The target is a STAS domain-containing protein from Nisaea, possibly a single domain of it.

Target sequence: MTGHMLNIEIVDGILRIEVAGSLDAETAFHLDQQINARYPDATEGIVLNLNHTEFMDSAGVGFVVRLRERAKRASNSFEIIRVGGQPRRLLEQIGGISILELKGNEGDIANA

Starting nanobody, numbered sequentially along the chain: EVQLVESGGGLVQAGGSLRLSCVASGITLEDSINAWYRQPPGNERDWVATILDDFTFYADSVKGRFTVSRDNAKNTLYLQMNSLEPEDTATYYCWDASHDIWGQGTLVTVSS

This is the structural model for those sequences.
Amino acid sequence: MTGHMLNIEIVDGILRIEVAGSLDAETAFHLDQQINARYPDATEGIVLNLNHTEFMDSAGVGFVVRLRERAKRASNSFEIIRVGGQPRRLLEQIGGISILELKGNEGDIANA
Amino acid sequence: EVQLVESGGGLVQAGGSLRLSCVASGITLEDSINAWYRQPPGNERDWVATILDDFTFYADSVKGRFTVSRDNAKNTLYLQMNSLEPEDTATYYCWDASHDIWGQGTLVTVSS
Repeated sequence: MTGHMLNIEIVDGILRIEVAGSLDAETAFHLDQQINARYPDATEGIVLNLNHTEFMDSAGVGFVVRLRERAKRASNSFEIIRVGGQPRRLLEQIGGISILELKGNEGDIANA
Repeated sequence: EVQLVESGGGLVQAGGSLRLSCVASGITLEDSINAWYRQPPGNERDWVATILDDFTFYADSVKGRFTVSRDNAKNTLYLQMNSLEPEDTATYYCWDASHDIWGQGTLVTVSS
């Protein structure tokens, strides 16, 4: 599962990242390259939108955790939005509710 | 063959310490995400700690008392458990995210 589309932009100092399709080793490599080029402009925080992320493997999980830790060390905000399905289950398996402060709500029950 | 084997469990008095080991064979732990879980008698498996690269994460119930580490040269995951309490009594399992495999578990019993 290697299909993906990436959107990265800065809005009001927030680095906004969207990954559609798979978040895996290949996607993470491309994201790291693009983020490193743009990160000096991310003065307020990071928002990772996983609304259209259909698959995630352990390399993708590693990317998410490392990105959050990078934001934390810079005293920037970090938020994952609209995560559900298989990616959410995998993130929860690494302790992601605690580590990443994953938000649960009744709206995500449609995915359960 | 691919497996994870835990060891180091046993009976210990409250306030004591134990060091658990998880030796991997057939896979390499380096660059993977590894976690410790525990299953108290009659209960579900609970997340304890996760290690990824140089990052370590802990469940609130064990923070400050447990330390997860990994020796890549020995392909071994460790859990140092200090200030043990009776509530820490459980079978402890290691897990590798890249291959989604678990060890068979090692029993820790903490007596008052």

All structures and outcomes here come from computation, not from experimental measurement.

## Mutant 1

Problem: In the binder's CDR2, L52 packs on target G62 and V65, F55 lies against target R66, E69 and R73, and Y58 grazes target S98. Do the swaps L52R, F55G and Y58H help or hurt?

Solution: They are predicted to hurt, so the starting design remains the parent. The binder adopts a different pose, with R52 only brushing target residues 95 to 98, and G55 and H58 making no stable contact. Losing two hydrophobic side chains together may unseat the loop.

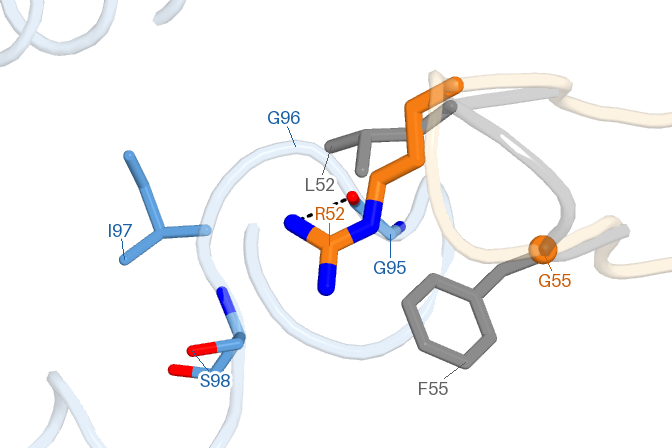
L52R and F55G near target G95, G96, I97 and S98, with the old binder laid onto the new pose, old side chains gray, new ones orange and target residues blue. Dashes in these pictures mark polar contacts in a single prediction; the description keeps to bonds found in a majority of the models.

## Mutant 2

Problem: Besides L52, the binder's CDR2 supplies F57, which packs on target V65, E69 and I99. D100 in CDR3 skims target Q93. Is the binder worse after L52Q, F57M and D100S?

Solution: Yes, it is predicted to bind far worse. No reliable pose emerges. A polar glutamine may suit the nonpolar G62 and V65 patch poorly, though no swap is isolated.

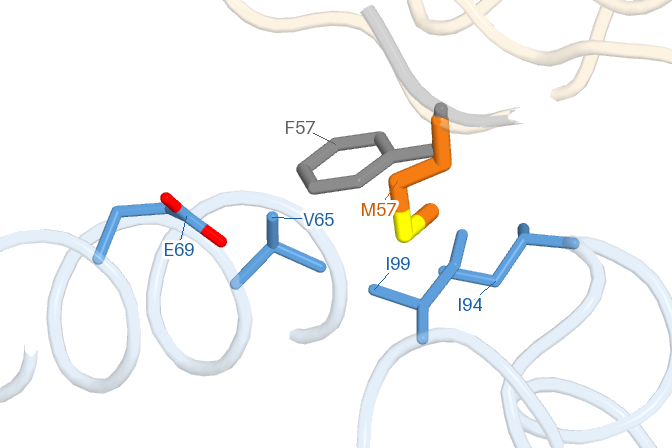
F57M overlaid on the parent's pose, beside target V65, E69, I94 and I99.

## Mutant 3

Problem: Binder I33, in CDR1, packs on target V61 and I94, and L52 covers target G62 and V65. Would the I33V, L52Q mutant be preferred over the parent?

Solution: No, the parent is expected to bind far better. Again the binder finds no dependable placement. L52Q is common to this mutant and the previous one, which casts suspicion on it without proving the case.

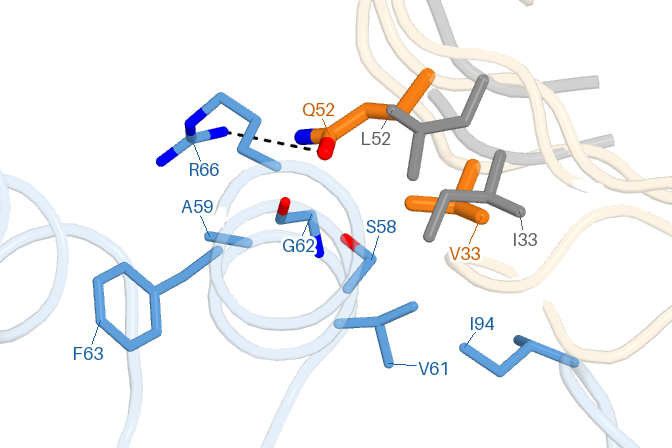
L52Q and I33V, with target residues including V61, G62 and I94.

## Mutant 4

Problem: Binder D31, in CDR1, has no stable target contact, while D53 in CDR2 forms a salt bridge with target R66. Do D31G and D53E help or hurt?

Solution: They are predicted to help, and this mutant becomes the parent. E53 keeps the salt bridge, and G31 lightly touches target S58. Binder F55 gains target V65, while F57 loses target E69. Glutamate's extra methylene may ease the reach to the arginine, but either swap could be responsible.

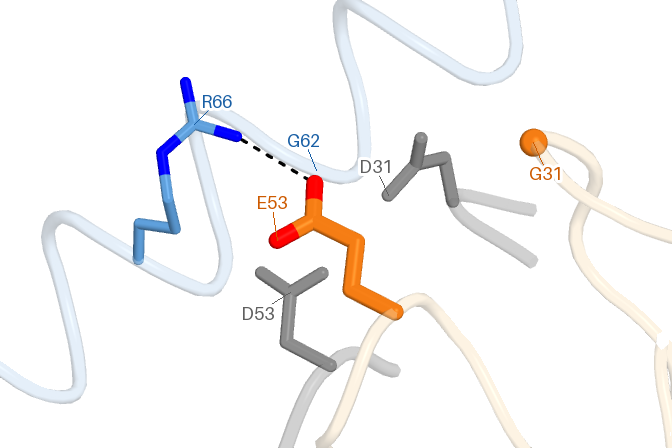
D53E and D31G, with target G62 and R66.

## Mutant 5

Problem: Binder E53 pairs with target R66. In CDR3, binder S98 hydrogen-bonds to target S58, and D100 grazes target Q93. Is the binder worse after E53D, S98D and D100G?

Solution: Yes, predicted binding is worse. D98 preserves the hydrogen bond, but neither D53 nor G100 holds a contact. Aspartate did reach R66 in the starting design, so the shorter acid may simply make a less dependable bridge.

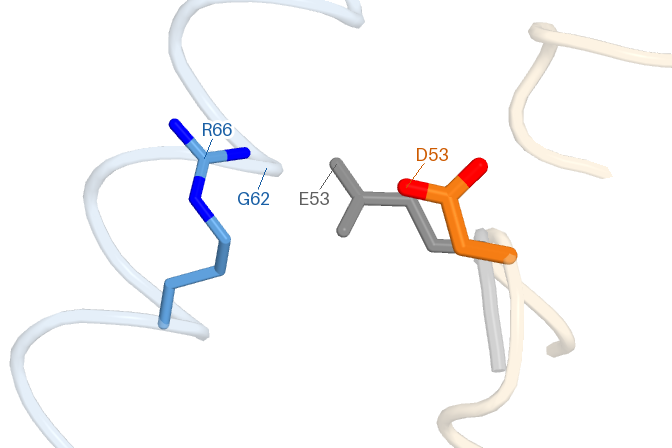
E53D, with target G62 and R66.

## Mutant 6

Problem: Binder T50, in CDR2, packs on target I94 and hydrogen-bonds to its backbone. F57 rests on target V65 and I99, and binder S98 bonds to target S58. Would a mutant with T50G, F57R and S98R be preferred?

Solution: No, the prediction strongly favors the parent. The model cannot place this mutant with confidence. Glycine lacks threonine's hydroxyl, and R57 would bring charge to a hydrophobic patch; either could contribute, as could R98.

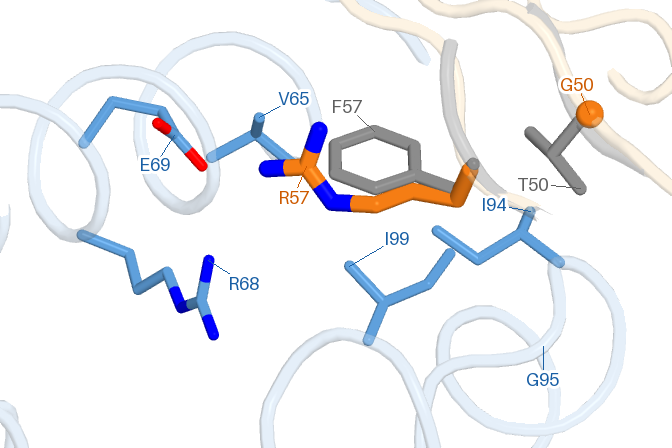
F57R and T50G overlaid on the parent's pose, with target residues including V65, I94 and I99.

## Mutant 7

Problem: In the current parent, binder L52 packs on target V61, G62 and V65. Does L52V help or hurt?

Solution: It helps predicted binding and is carried forward. V52 packs only on V65, while neighboring E53 now lies against target R66 as well as pairing with its charge. A compact side chain that is still hydrophobic may let CDR2 settle closer to the helix.

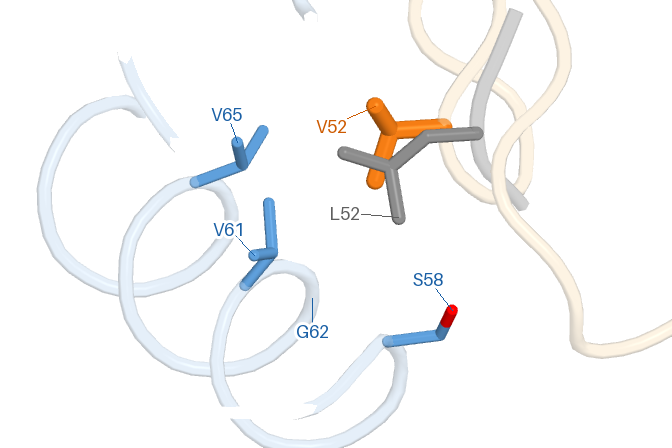
L52V, with target S58, V61, G62 and V65.

## Mutant 8

Problem: Binder I33 packs on target S58, V61 and I94, while A97 in CDR3 just reaches target S58 and L90. Is the binder worse after I33S and A97H?

Solution: Yes, its computed binding is much worse. S33 makes a backbone hydrogen bond to S58, and H97 bonds to S58 and packs on target D57, S58 and L90. These gains apparently fail to replace hydrophobic cover on V61 and I94, although the histidine could itself be costly.

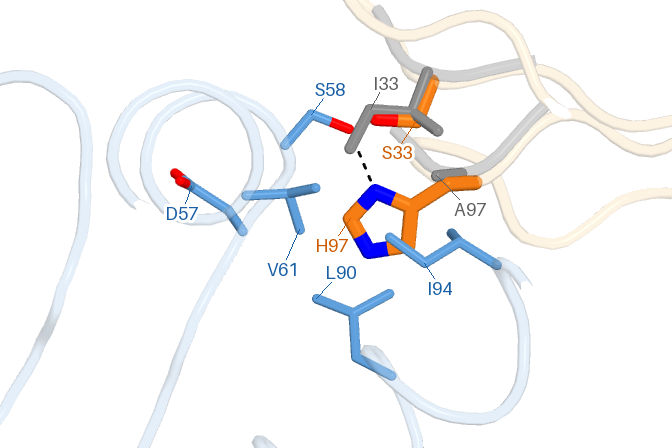
I33S and A97H, with target D57, S58, V61, L90 and I94.

## Mutant 9

Problem: Binder T50 bonds to the backbone of target I94, and F55 spans target V65, R66 and E69. Would the T50D, F55M mutant be preferred?

Solution: No, the parent is predicted to bind far better. No trustworthy pose is found. Burying a charge beside I94 is probably expensive, and methionine lacks a flat ring, but the two effects cannot be separated.

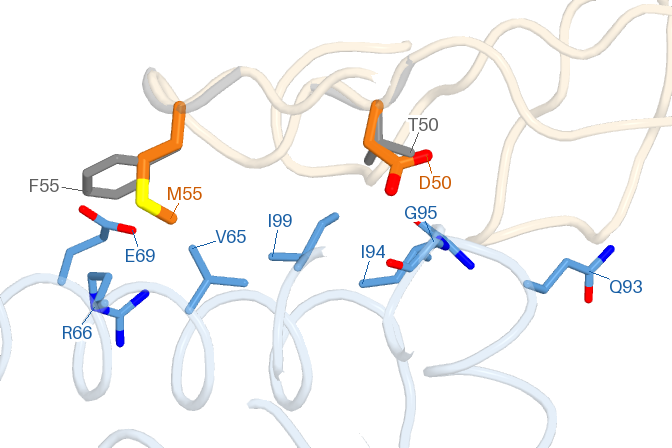
F55M and T50D overlaid on the parent's pose, with target residues including V65, R66, E69 and I94.

## Mutant 10

Problem: Binder F57 packs on target V65 and I99, and binder S98 hydrogen-bonds to target S58. Do F57I and S98R help or hurt?

Solution: They hurt badly in the prediction. I57 retains only I99, R98 finds no lasting partner, and binder E53 stops packing on target R66. The lost hydrogen bond and the shorter, branched side chain at 57 are both plausible causes.

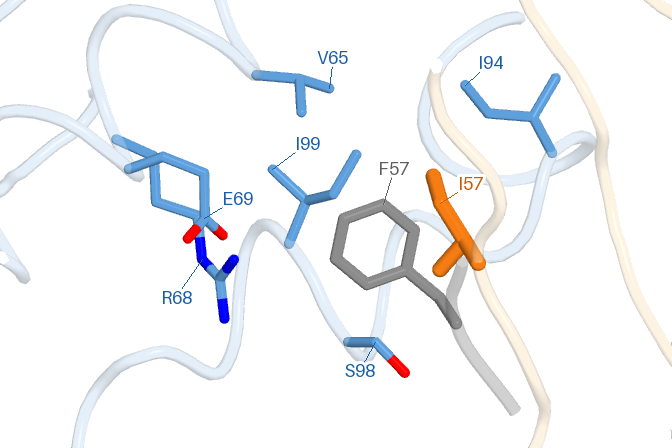
F57I, with target residues including V65 and I99.

## Mutant 11

Problem: Binder I33 touches target S58, V61 and I94; F55 touches target V65, R66 and E69; and F57 touches target V65 and I99. Is the binder worse after I33V, F55Y and F57M?

Solution: No, it is predicted to bind better, and it becomes the parent. V33 keeps S58 and V61, Y55 keeps all three partners, and M57 shifts to target L100. The contacts do not clearly explain the gain. I33V and F57M each fared badly alongside L52Q, which further implicates that glutamine.

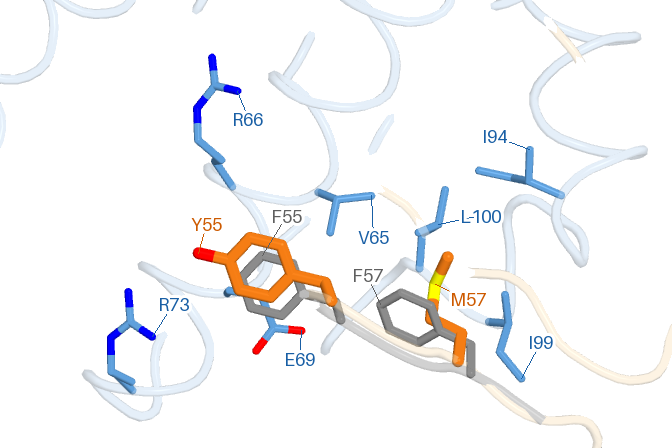
F55Y and F57M, with target residues including V65, R66, E69, I99 and L100.

## Mutant 12

Problem: Binder V52 now packs on target V61 and V65, E53 lies against target R66 in a salt bridge, and D100 skims target Q93. Would a mutant with V52A, E53S and D100T be preferred?

Solution: No, the parent is expected to bind much better. The mutant has no convincing pose. Alanine may be too small to cover the valines, and serine cannot form a salt bridge, so CDR2 probably loses two supports together.

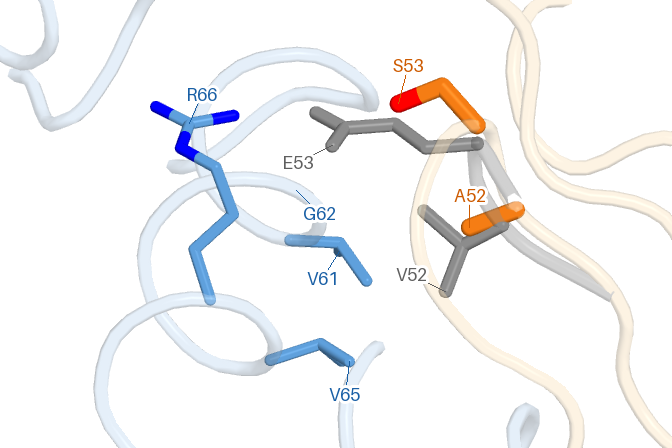
V52A and E53S overlaid on the parent's pose, with target V61, G62, V65 and R66.

## Mutant 13

Problem: Binder V33 packs on target S58 and V61. Does V33F help or hurt?

Solution: It is predicted to hurt a great deal. F33 adds target L90 and I94, and binder M57 gains target V65, but V52 loses V65. The ring may be too bulky and shift the neighboring loop. More contacts need not mean a better fit.

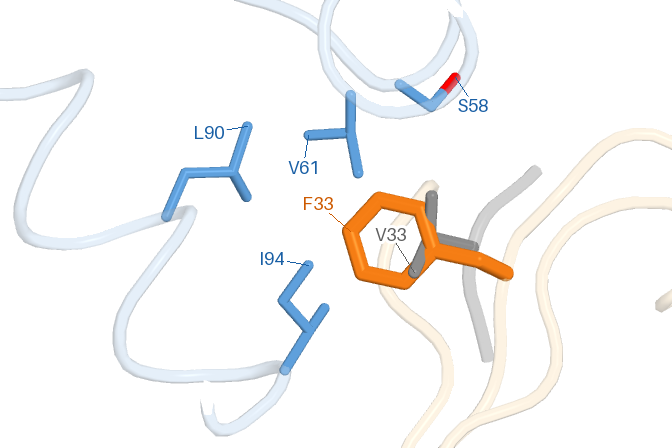
V33F, with target S58, V61, L90 and I94.

## Mutant 14

Problem: Binder W95, in CDR3, packs on target L90, Q93 and I94. Is the binder worse after W95Y?

Solution: Yes, modelled binding is far worse. Y95 packs on Q93 and hydrogen-bonds to it, but loses L90 and I94. Tryptophan's broad double ring probably covers this hydrophobic pair in a way tyrosine cannot.

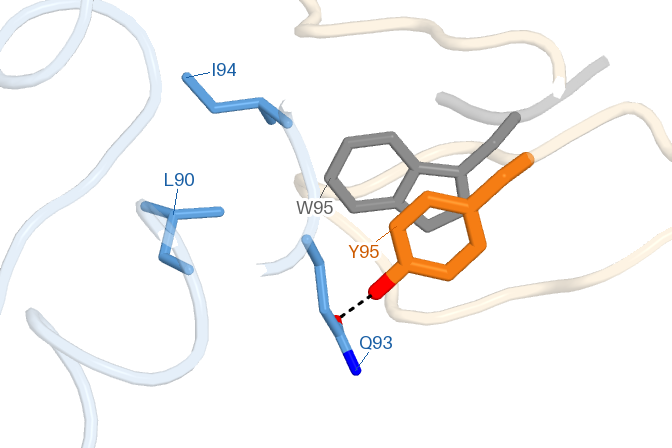
W95Y, with target L90, Q93 and I94.

## Mutant 15

Problem: Binder Y55 lies across target V65, R66 and E69. Would the Y55Q mutant be preferred?

Solution: No, the parent is predicted to bind far better. Q55 keeps V65 and E69 but loses R66. Binder E53 gains target G62, while M57 loses target L100. An aromatic face likely suits the arginine and steadies CDR2 better than a flexible amide does.

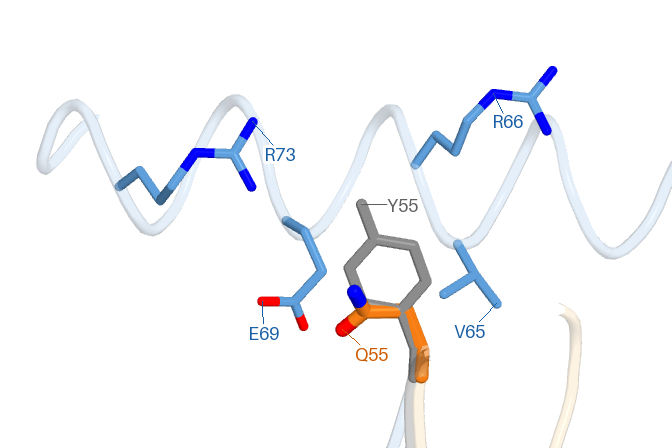
Y55Q, with target V65, R66, E69 and R73.

## Mutant 16

Problem: Binder Y55 packs on target V65, R66 and E69, and D100 grazes target Q93. Do Y55F and D100R help or hurt?

Solution: They hurt predicted binding. F55 keeps the same three partners, and R100 makes no stable contact. Either the missing hydroxyl or the charge reversal could matter; the contacts do not settle which.

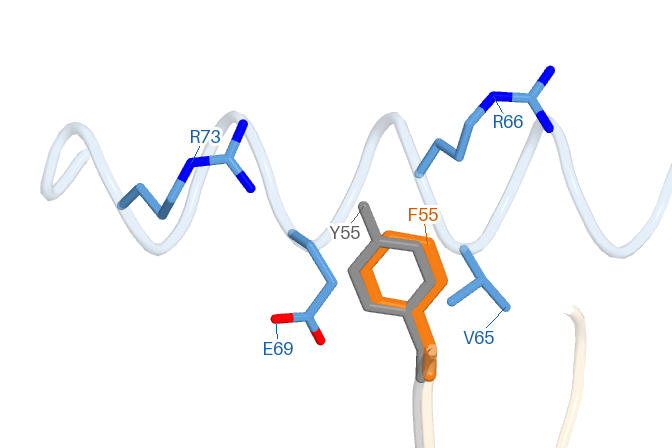
Y55F, with target V65, R66, E69 and R73.

## What the target wants

The best design is mutant 11, which carries D31G, I33V, L52V, D53E, F55Y and F57M. It has a confidently modelled interface and is predicted to bind far better than the starting nanobody.

Final sequence: EVQLVESGGGLVQAGGSLRLSCVASGITLEGSVNAWYRQPPGNERDWVATIVEDYTMYADSVKGRFTVSRDNAKNTLYLQMNSLEPEDTATYYCWDASHDIWGQGTLVTVSS

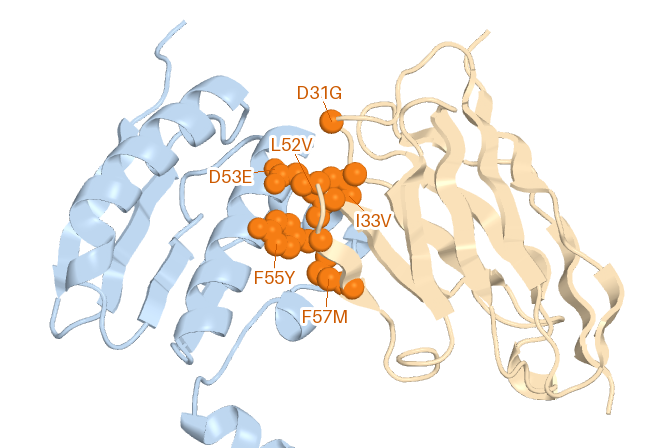
The final complex, with the target pale blue, the binder pale orange and side chains that differ from the start as orange spheres.

Along the target helix running from S58 to E69, the predictions favor modest hydrophobic side chains at binder positions 33 and 52, with valine serving at both. They also favor glutamate at 53 to pair with target R66, and an aromatic ring at 55, tyrosine in the best design. Binder M57 reaches target L100, and binder S98 hydrogen-bonds to target S58.

Around target L90, Q93 and I94, the predictions favor tryptophan at binder position 95 and keeping T50. The binder's framework residues Y37 and W47, never swapped, hydrogen-bond to the backbone of target Q93 and I94, respectively.

The clearest predicted penalties come from a bulky ring at binder position 33, tyrosine at 95 and glutamine at 55. Polar or very small residues at 33 and 52, replacements for T50 and arginine at 98 also look unfavorable, though each was tested only alongside other swaps.